The starting design is an antibody Fv directed at KhpA, a bacterial RNA-binding protein.

Target sequence: MKELASYLAKNLVDAPDQVEVSSAEDEHSVRVTVRVADPDKGKIIGKQGKVIKAIRAVVGIAAAKSDRKVMLDLE

Starting design: VH: QVQLVQSGSELKKPGASVRISCKASGYTSTYYEINWVRQAPGQGLEWMGWINVHTGELTYAQAFTGRFVFSLDTSVNTAYLQINSLEAGDTAVYYCARKDLLSMNGDVYWGQGTLVTVSS VL: QSALTQPPSASGSPGQSVTISCTGTSSNIGGGDFVSWYQQHPGSAPKLIIYEVSKRPSGVPDRFSGSKSGNTASLTVSGLQAEDEADYYCSSPADDDGTVFGGGTKLTVL

Here is the predicted structure of the unmutated complex.
């Protein structure tokens, strides 16, 4: 989950060296936290939230293979 | 809890201008857009456009690319809709709606609406 | 602007189910999964009841359900109650920059 989210974020932003991704596991879920440079937040979110929804969908499918629910947030 | 409070109703003559305010309070999300929606008396909802409160990026619906101006004052968490050269057809309730772009719960919060009446 | 077509009215008796359709095109309803439904009581602001085709916000009863097939989204209200009498609007992204609403459906509970 963490590596996939990091790969996606780094390929979407102008400052990939400022991308930080952390994860924390809960009982039935994985919380993934993505940090990017402030000017890059719009690239992760996209118009009407379309990009962040797509990122969540891809990471969510990967998490479902492990019977886990993912919660992905941008700080 | 997020609340959007709009300015009060307005009675205007044709040719005047009006500015509607939409102030956000409560739990403030870190990334959202303000949508403006018009509803003429007895009619449906009409999307006017949006403004991203963090970037200032905006889009007007094609029908609203002239006399309608979106703006922000982030120091007071307030979005504005200005309508210039008012016409009788501008009589409507105007809503602001906050769409949190990071929410996984699809949260959309609506102001109470501002009635603008344009009569000669 | 792309129009989303809804029936102007719908009705049902208490306890019954009613389905409201919202038909668009491949460039809006058919192009993704960002369909929303709003409920509006007279004199009040709209309230989100369905997002992303079929998801309910917290606090919305599960008797409200949404689905989509091709270019048509559907809202189903089961176990009708008097408080469900309201106007209902679908919404979808239109093109890269826009959003559209349906014309609205007045639901009457008989």
């Amino acid at each position: 989950m963490k590596e996939l989210a990091s790969y996606l974020a780094k390929n979407l932003v102008d400052a990939p060296d400022q991308v930080e991704v952390s994860s924390a596991e809960d009982e039935h879920s994985v919380r993934v936290t993505v940090r990017v440079a402030d000017p890059d937040k719009g690239k992760i979110i996209g118009k009407q939230g379309k990009v962040i929804k797509a990122i969540r969908a891809v990471v969510g499918i990967a998490a479902a293979k492990s019977d886990r629910k993912v919660m992905l947030d941008l700080e | 809890q997020v609340q959007l409070v709009q300015s009060g109703s307005e009675l205007k003559k044709p040719g005047a201008s009006v500015r509607i305010s939409c102030k956000a309070s409560g739990y403030t999300s870190t990334y959202y857009e303000i949508n403006w929606v018009r509803q003429a008396p007895g009619q449906g909802l009409e999307w006017m456009g949006w403004i991203n409160v963090h970037t200032g990026e905006l889009t007007y619906a094609q029908a609203f690319t002239g006399r309608f101006v979106f703006s922000l004052d982030t120091s007071v968490n307030t979005a504005y809709l200005q309508i210039n050269s008012l016409e009788a057809g501008d009589t409507a309730v105007y809503y602001c709606a906050r769409k949190d772009l990071l929410s996984m719960n699809g949260d959309v919060y609506w102001g109470q609406g501002t009635l603008v009446t344009v009569s000669s | 602007q792309s129009a989303l077509t809804q029936p102007p009215s719908a009705s049902g008796s208490p306890g019954q189910s009613v389905t409201i359709s919202c038909t668009g095109t491949s460039s809006n309803i058919g192009g993704g999964d960002f369909v929303s439904w709003y409920q509006q009581h007279p004199g009040s602001a709209p309230k989100l009841i369905i997002y992303e085709v079929s998801k309910r916000p917290s606090g919305v009863p599960d008797r409200f359900s949404g689905s989509k097939s091709g270019n048509t989204a559907s809202l189903t209200v089961s176990g009708l109650q008097a408080e469900d009498e309201a106007d209902y609007y679908c919404s979808s992204p239109a093109d890269d920059d826009g959003t559209v609403f349906g014309g609205g459906t007045k639901l009457t509970v008989l």

H: and L: mark heavy- and light-chain residues, numbered sequentially along each chain; unprefixed residues belong to the target. All structures and binding effects here are computed and would need confirming by experiment.

CDR-H3 lies across the target's helical residues Ile45 and Arg56 and reaches strand residues Met71 and Leu74. Acidic side chains in CDR-H2 and the light chain pair with Lys47, in a target loop, and Lys53, in a helix.

## Round 1: H:Leu102Met and L:Asp97Gln

H:Leu102 rests against Ile45 and Leu74, its backbone hydrogen-bonded to Arg56, while L:Asp97 forms a salt bridge with Lys47. The mutations are predicted to make binding weaker. The variant cannot be placed reliably, so its contacts are unknown and neither mutation can be singled out.

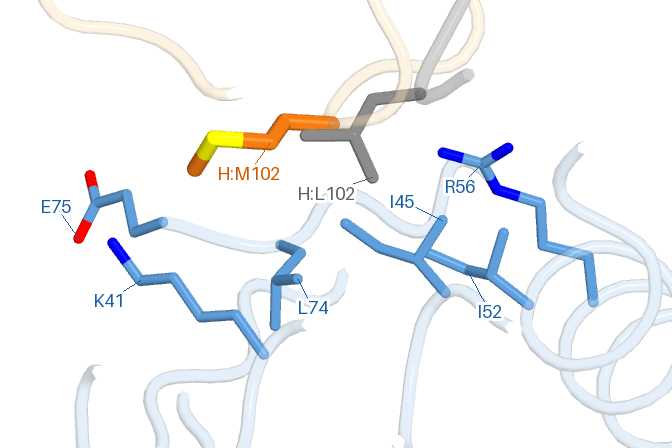
H:Leu102Met near Ile45, Arg56 and Leu74, with the old side chain gray, the new one orange and target residues blue. These views use one predicted model apiece and draw its polar contacts as dashes; the text goes by what most predictions agree on, which may be fewer bonds.

## Round 2: L:Glu52Ser and L:Asp97Tyr

L:Glu52, in CDR-L2, pairs with Lys53, and L:Asp97, in CDR-L3, with Lys47. From what the model says, these mutations likely diminish binding. No dependable pose emerges. Removing two negative charges facing a lysine-rich surface may be the cost.

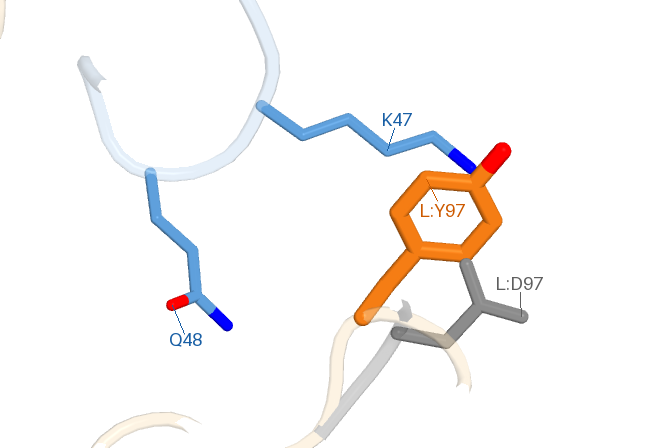
L:Asp97Tyr beside Lys47 and Gln48, laid onto the earlier design's pose.

## Round 3: H:Glu57Tyr and L:Asp95Thr

H:Glu57, in CDR-H2, forms a salt bridge with Lys47, while L:Asp95 only grazes Lys50. Predicted target engagement is reduced relative to the working design. The variant's position is uncertain, but again two acids give way to neutral residues, plausibly weakening attraction to the lysines.

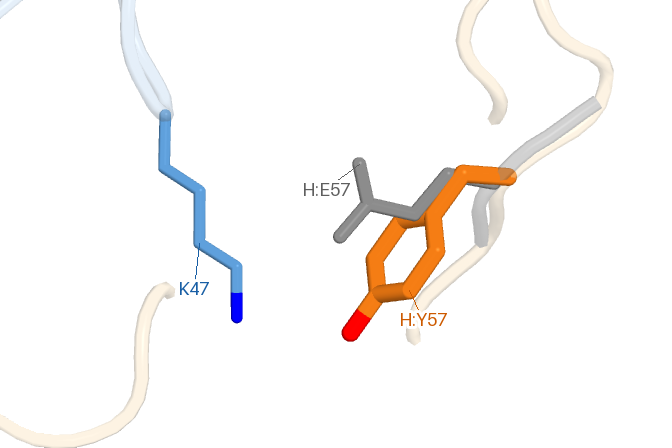
H:Glu57Tyr beside Lys47, laid onto the earlier design's pose.

## Round 4: H:Tyr31Asp and H:Met104Gly

H:Tyr31, in CDR-H1, covers Ile45, and H:Met104 lies against Arg56 and Met71. Modelled binding deteriorates, and no trustworthy pose is found. Aspartate is a poor partner for isoleucine, and glycine removes a side chain while loosening the loop; either could be responsible.

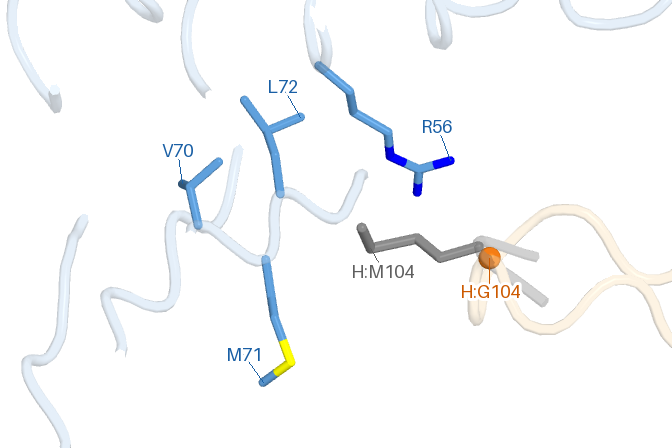
H:Met104Gly near Arg56 and Met71, laid onto the earlier design's pose.

## Round 5: L:Glu52Gln and L:Asp97Thr

These mutations replace the partners of Lys53 and Lys47 with neutral polar residues. They make predicted binding weaker, leaving the pose unresolved. Glutamine keeps nearly the shape of glutamate, which points toward charge, though the two positions are not tested separately.

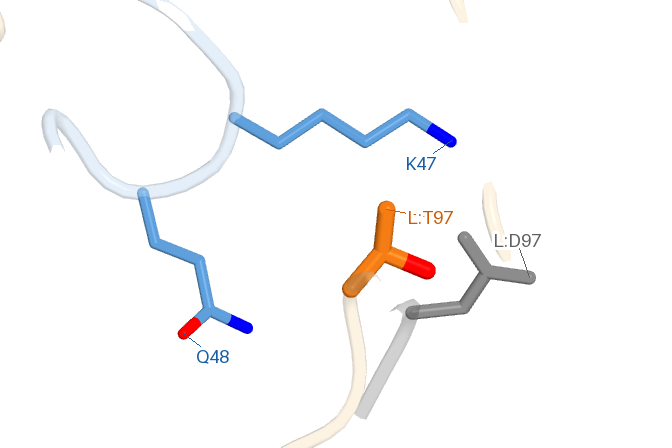
L:Asp97Thr beside Lys47 and Gln48, laid onto the earlier design's pose.

## Round 6: H:Ser103Tyr

H:Ser103, in CDR-H3, makes only glancing contact with Arg56. According to the model, tyrosine here likely diminishes binding. There is no reliable pose to inspect, but a rigid ring may fit poorly between loop neighbours that both lie against the target.

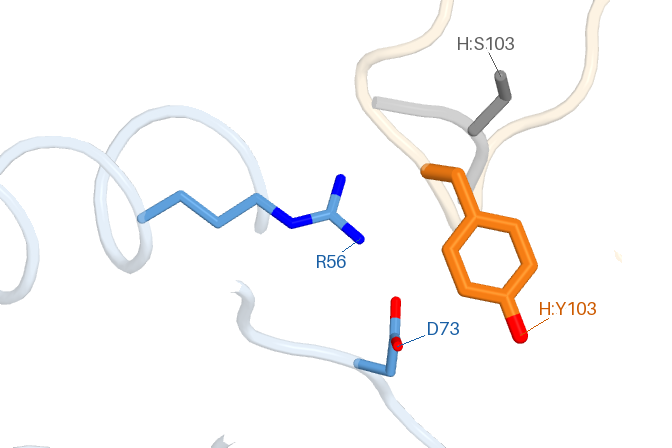
H:Ser103Tyr near Arg56 and Asp73, laid onto the earlier design's pose.

## Round 7: H:Leu101Val and H:Ser103His

H:Leu101 sits against Ile45 and Gln48, while H:Ser103 brushes Arg56. Computed engagement is reduced, and the complex cannot be modelled with confidence. Valine may be too short to cover Ile45, or another ring at H:103 may be unwelcome. The starting design remains the working design.

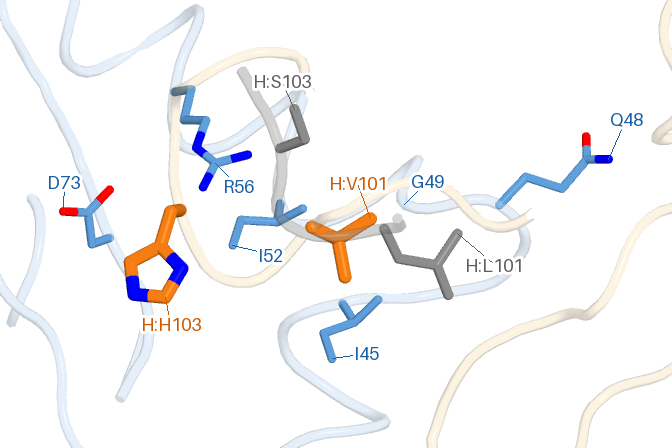
H:Leu101Val and H:Ser103His near Ile45, Gln48 and Arg56.

## Round 8: H:Leu101Tyr and H:Met104Ala

H:Leu101 contacts Ile45 and Gln48, and H:Met104 contacts Arg56 and Met71. Predicted binding improves, and both mutations enter the working design.

H:Tyr101 keeps the old contacts, extends over Gly49 and hydrogen-bonds to the Gln48 backbone, while its own backbone bonds to Arg56. H:Ala104 still touches Met71 and gains a backbone hydrogen bond to Asp73. Elsewhere, H:Leu102 pairs backbone to backbone with Leu74, H:Glu33 bonds to the Gln48 backbone, and L:Asp97 adds a salt bridge with Lys50. Packing is lost between H:Leu102 and Ile45, L:Phe34 and Lys50, and L:Glu52 and Lys53.

The ring probably covers the target loop better, and the smaller alanine may let CDR-H3 approach the strand, but the two share the credit.

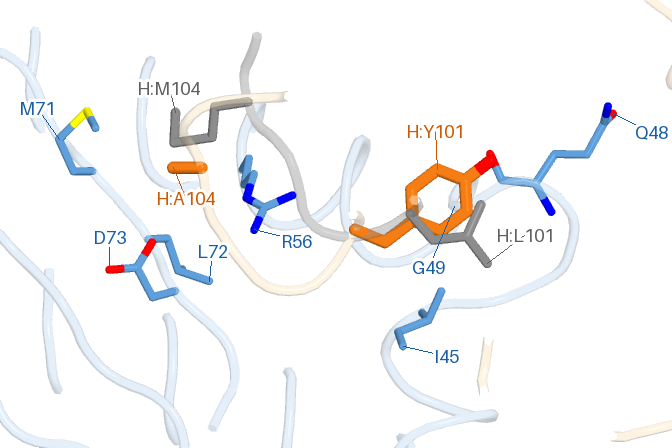
H:Leu101Tyr and H:Met104Ala near Ile45, Gln48, Gly49, Met71 and Asp73.

## Round 9: H:Leu102Glu

H:Leu102 now lies against Leu74, with backbone hydrogen bonds to it and to Arg56. Glutamate is predicted to make binding much stronger and is carried forward.

H:Glu102 keeps those contacts, touches Ile45 and forms a salt bridge with helical Lys41. Its methylene groups apparently preserve the packing while the carboxylate reaches a charge that neither leucine nor methionine can pair with. This large gain belongs to one mutation alone.

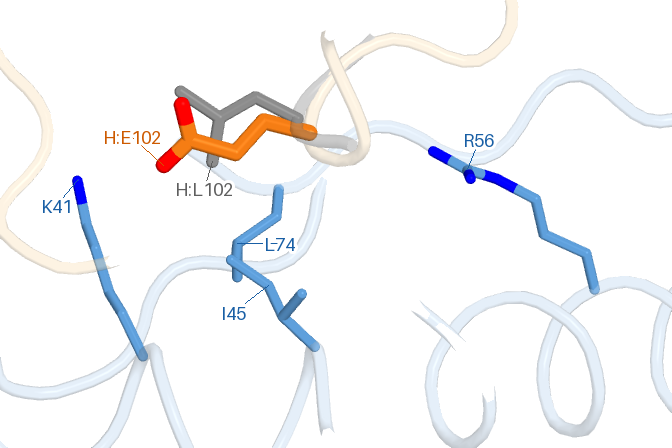
H:Leu102Glu among Lys41, Ile45, Arg56 and Leu74.

## Round 10: L:Phe34Tyr and L:Asp97Tyr

L:Phe34, in CDR-L1, leans on Lys53, and L:Asp97 forms salt bridges with Lys47 and Lys50. From what the model says, the pair likely has little effect on binding, and it is not kept.

L:Tyr34 makes no lasting contact. L:Tyr97 lies along Lys47, Gln48 and Lys50, and H:Glu57 gains packing against Lys47. These contacts may offset the lost charge pairs, so an acid at L:97 appears dispensable in this background.

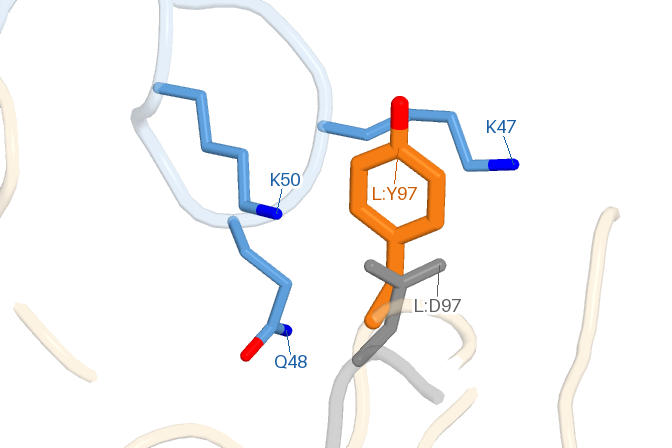
L:Asp97Tyr beside Lys47, Gln48 and Lys50.

## Round 11: H:Lys99Glu and L:Gly98Lys

Neither H:Lys99, in CDR-H3, nor L:Gly98, in CDR-L3, touches the target consistently in the working design. Predicted engagement is improved, and both mutations are adopted.

H:Glu99 forms a salt bridge with Lys53, and the L:Lys98 backbone hydrogen-bonds to Gln48. H:Glu33 and H:Trp50 lose their packing against Gln48, as does H:Glu102 against Ile45. Reversing a positive charge near Lys53 plausibly turns repulsion into attraction, though neither mutation is isolated.

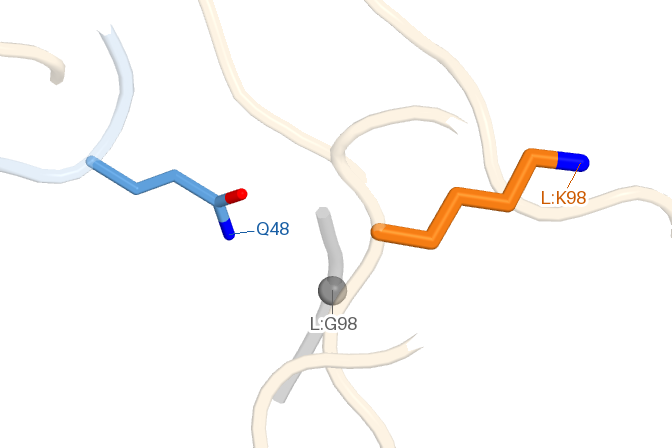
L:Gly98Lys beside Gln48.

## Round 12: H:Ser103Arg and L:Asp95Ile

The H:Ser103 backbone hydrogen-bonds to Arg56, while L:Asp95 has no persistent partner. Modelled binding holds steady, and the working design is unchanged.

H:Arg103 only skims Arg56 and Asp73, L:Ile95 stays clear of the target, and H:Ala104 gains contact with Arg56. Flexible arginine may be easier to accommodate than the earlier rings, although the surrounding loop has also changed.

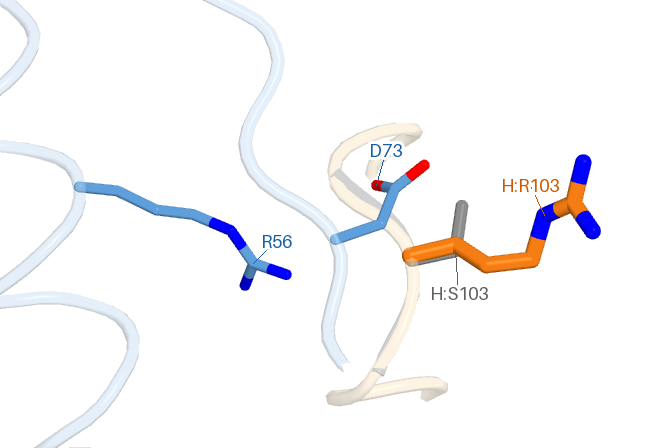
H:Ser103Arg near Arg56 and Asp73.

## Round 13: L:Pro93Asp

L:Pro93, in CDR-L3, touched Lys50 at the start but no longer makes regular contact. Aspartate makes predicted binding essentially no different and is not kept. It reaches Gln48 and Lys50 only marginally, suggesting that an acid near a lysine adds little without a well-formed pair.

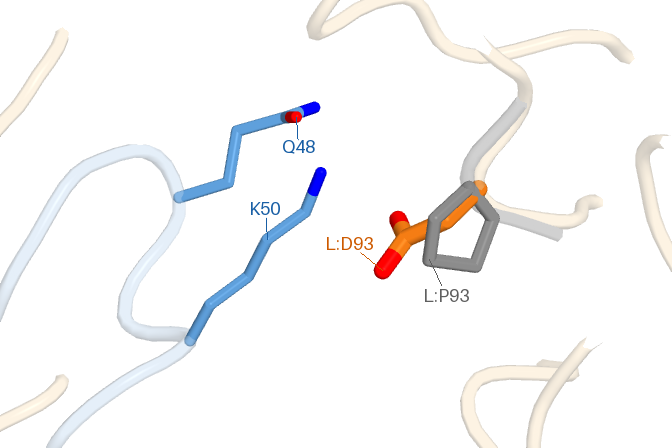
L:Pro93Asp near Gln48 and Lys50.

## Round 14: H:Tyr101Leu and H:Glu102Leu

Both mutations restore starting residues. H:Tyr101 covers Ile45, Gln48, Gly49 and Lys53, while H:Glu102 pairs with Lys41 and rests on Leu74. The model indicates that this likely diminishes binding greatly, so the working design stands.

The leucines keep the backbone hydrogen bonds to Arg56 and Leu74, but H:Leu101 misses Gln48 and Lys53, the Lys41 salt bridge disappears, and L:Lys98 loses its bond to Gln48. New packing by H:Tyr31 on Lys41, H:Glu33 on Gln48 and H:Trp50 on Lys47 does not compensate. Given round 9, the lost salt bridge probably explains much of the drop.

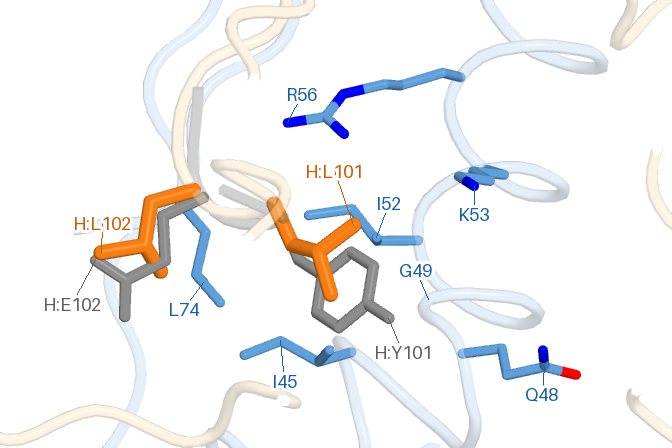
H:Tyr101Leu and H:Glu102Leu near Ile45, Gln48, Lys53, Arg56 and Leu74.

## Round 15: L:Pro93Asp and L:Ala94Met

Neither of these CDR-L3 residues holds a stable contact with the target. Computed engagement is comparable to that of the working design, and the mutations are not retained.

L:Asp93 now touches and hydrogen-bonds to Gln48, the L:Met94 backbone bonds to Lys50, and H:Trp50 meets Lys47. The contacts do not explain why these additions bring no gain.

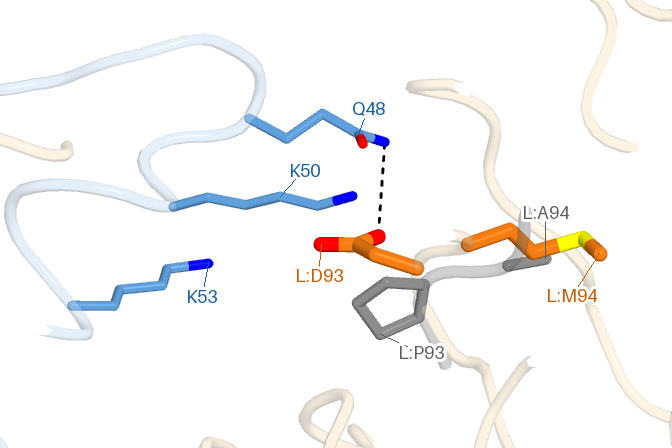
L:Pro93Asp and L:Ala94Met near Gln48, Lys50 and Lys53.

## The resulting design

The best design is the one from round 11, carrying H:Lys99Glu, H:Leu101Tyr, H:Leu102Glu, H:Met104Ala and L:Gly98Lys. It is predicted to bind far better than the start, with a confidently modelled interface.

Final design: VH: QVQLVQSGSELKKPGASVRISCKASGYTSTYYEINWVRQAPGQGLEWMGWINVHTGELTYAQAFTGRFVFSLDTSVNTAYLQINSLEAGDTAVYYCAREDYESANGDVYWGQGTLVTVSS VL: QSALTQPPSASGSPGQSVTISCTGTSSNIGGGDFVSWYQQHPGSAPKLIIYEVSKRPSGVPDRFSGSKSGNTASLTVSGLQAEDEADYYCSSPADDDKTVFGGGTKLTVL

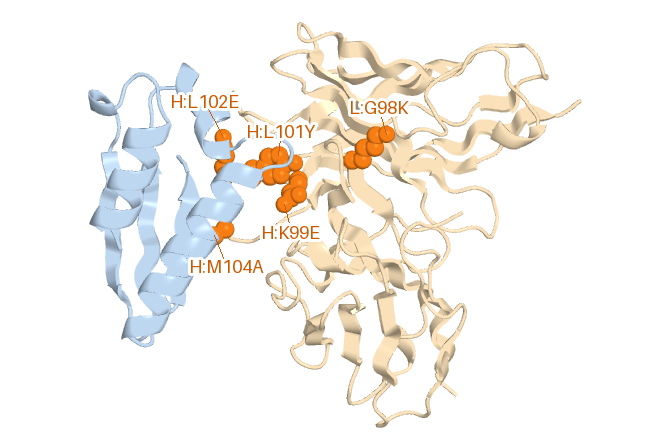
The final complex, with the target pale blue, the binder pale orange and side chains that differ from the start as orange spheres.

## What KhpA wants from a binder

The predictions favor acids placed to pair directly with the target's lysines. The clearest case is H:Glu102 with Lys41, joined by H:Glu99 with Lys53, H:Glu57 with Lys47, and L:Asp97 with Lys47 and Lys50, though tyrosine can stand in at L:97.

They also favor a CDR-H3 whose backbone hydrogen-bonds to Arg56, Asp73 and Leu74, with a broad aromatic at H:101 over Ile45, Gln48 and Gly49, and a small alanine at H:104 against Met71. Around it, H:Tyr31 covers Gly42 and Ile45, L:Phe34 leans on Lys53, and H:Glu33, L:Lys98 and L:Thr99 hydrogen-bond to Gln48.

The predictions argue against leucine at H:102, tyrosine at H:103 and neutralizing two lysine-facing acids at once. Paired mutations also cast doubt on valine at H:101, glycine at H:104 and aspartate at H:31. The changes tried at L:93 to L:95 bring no predicted gain, even when they add contacts.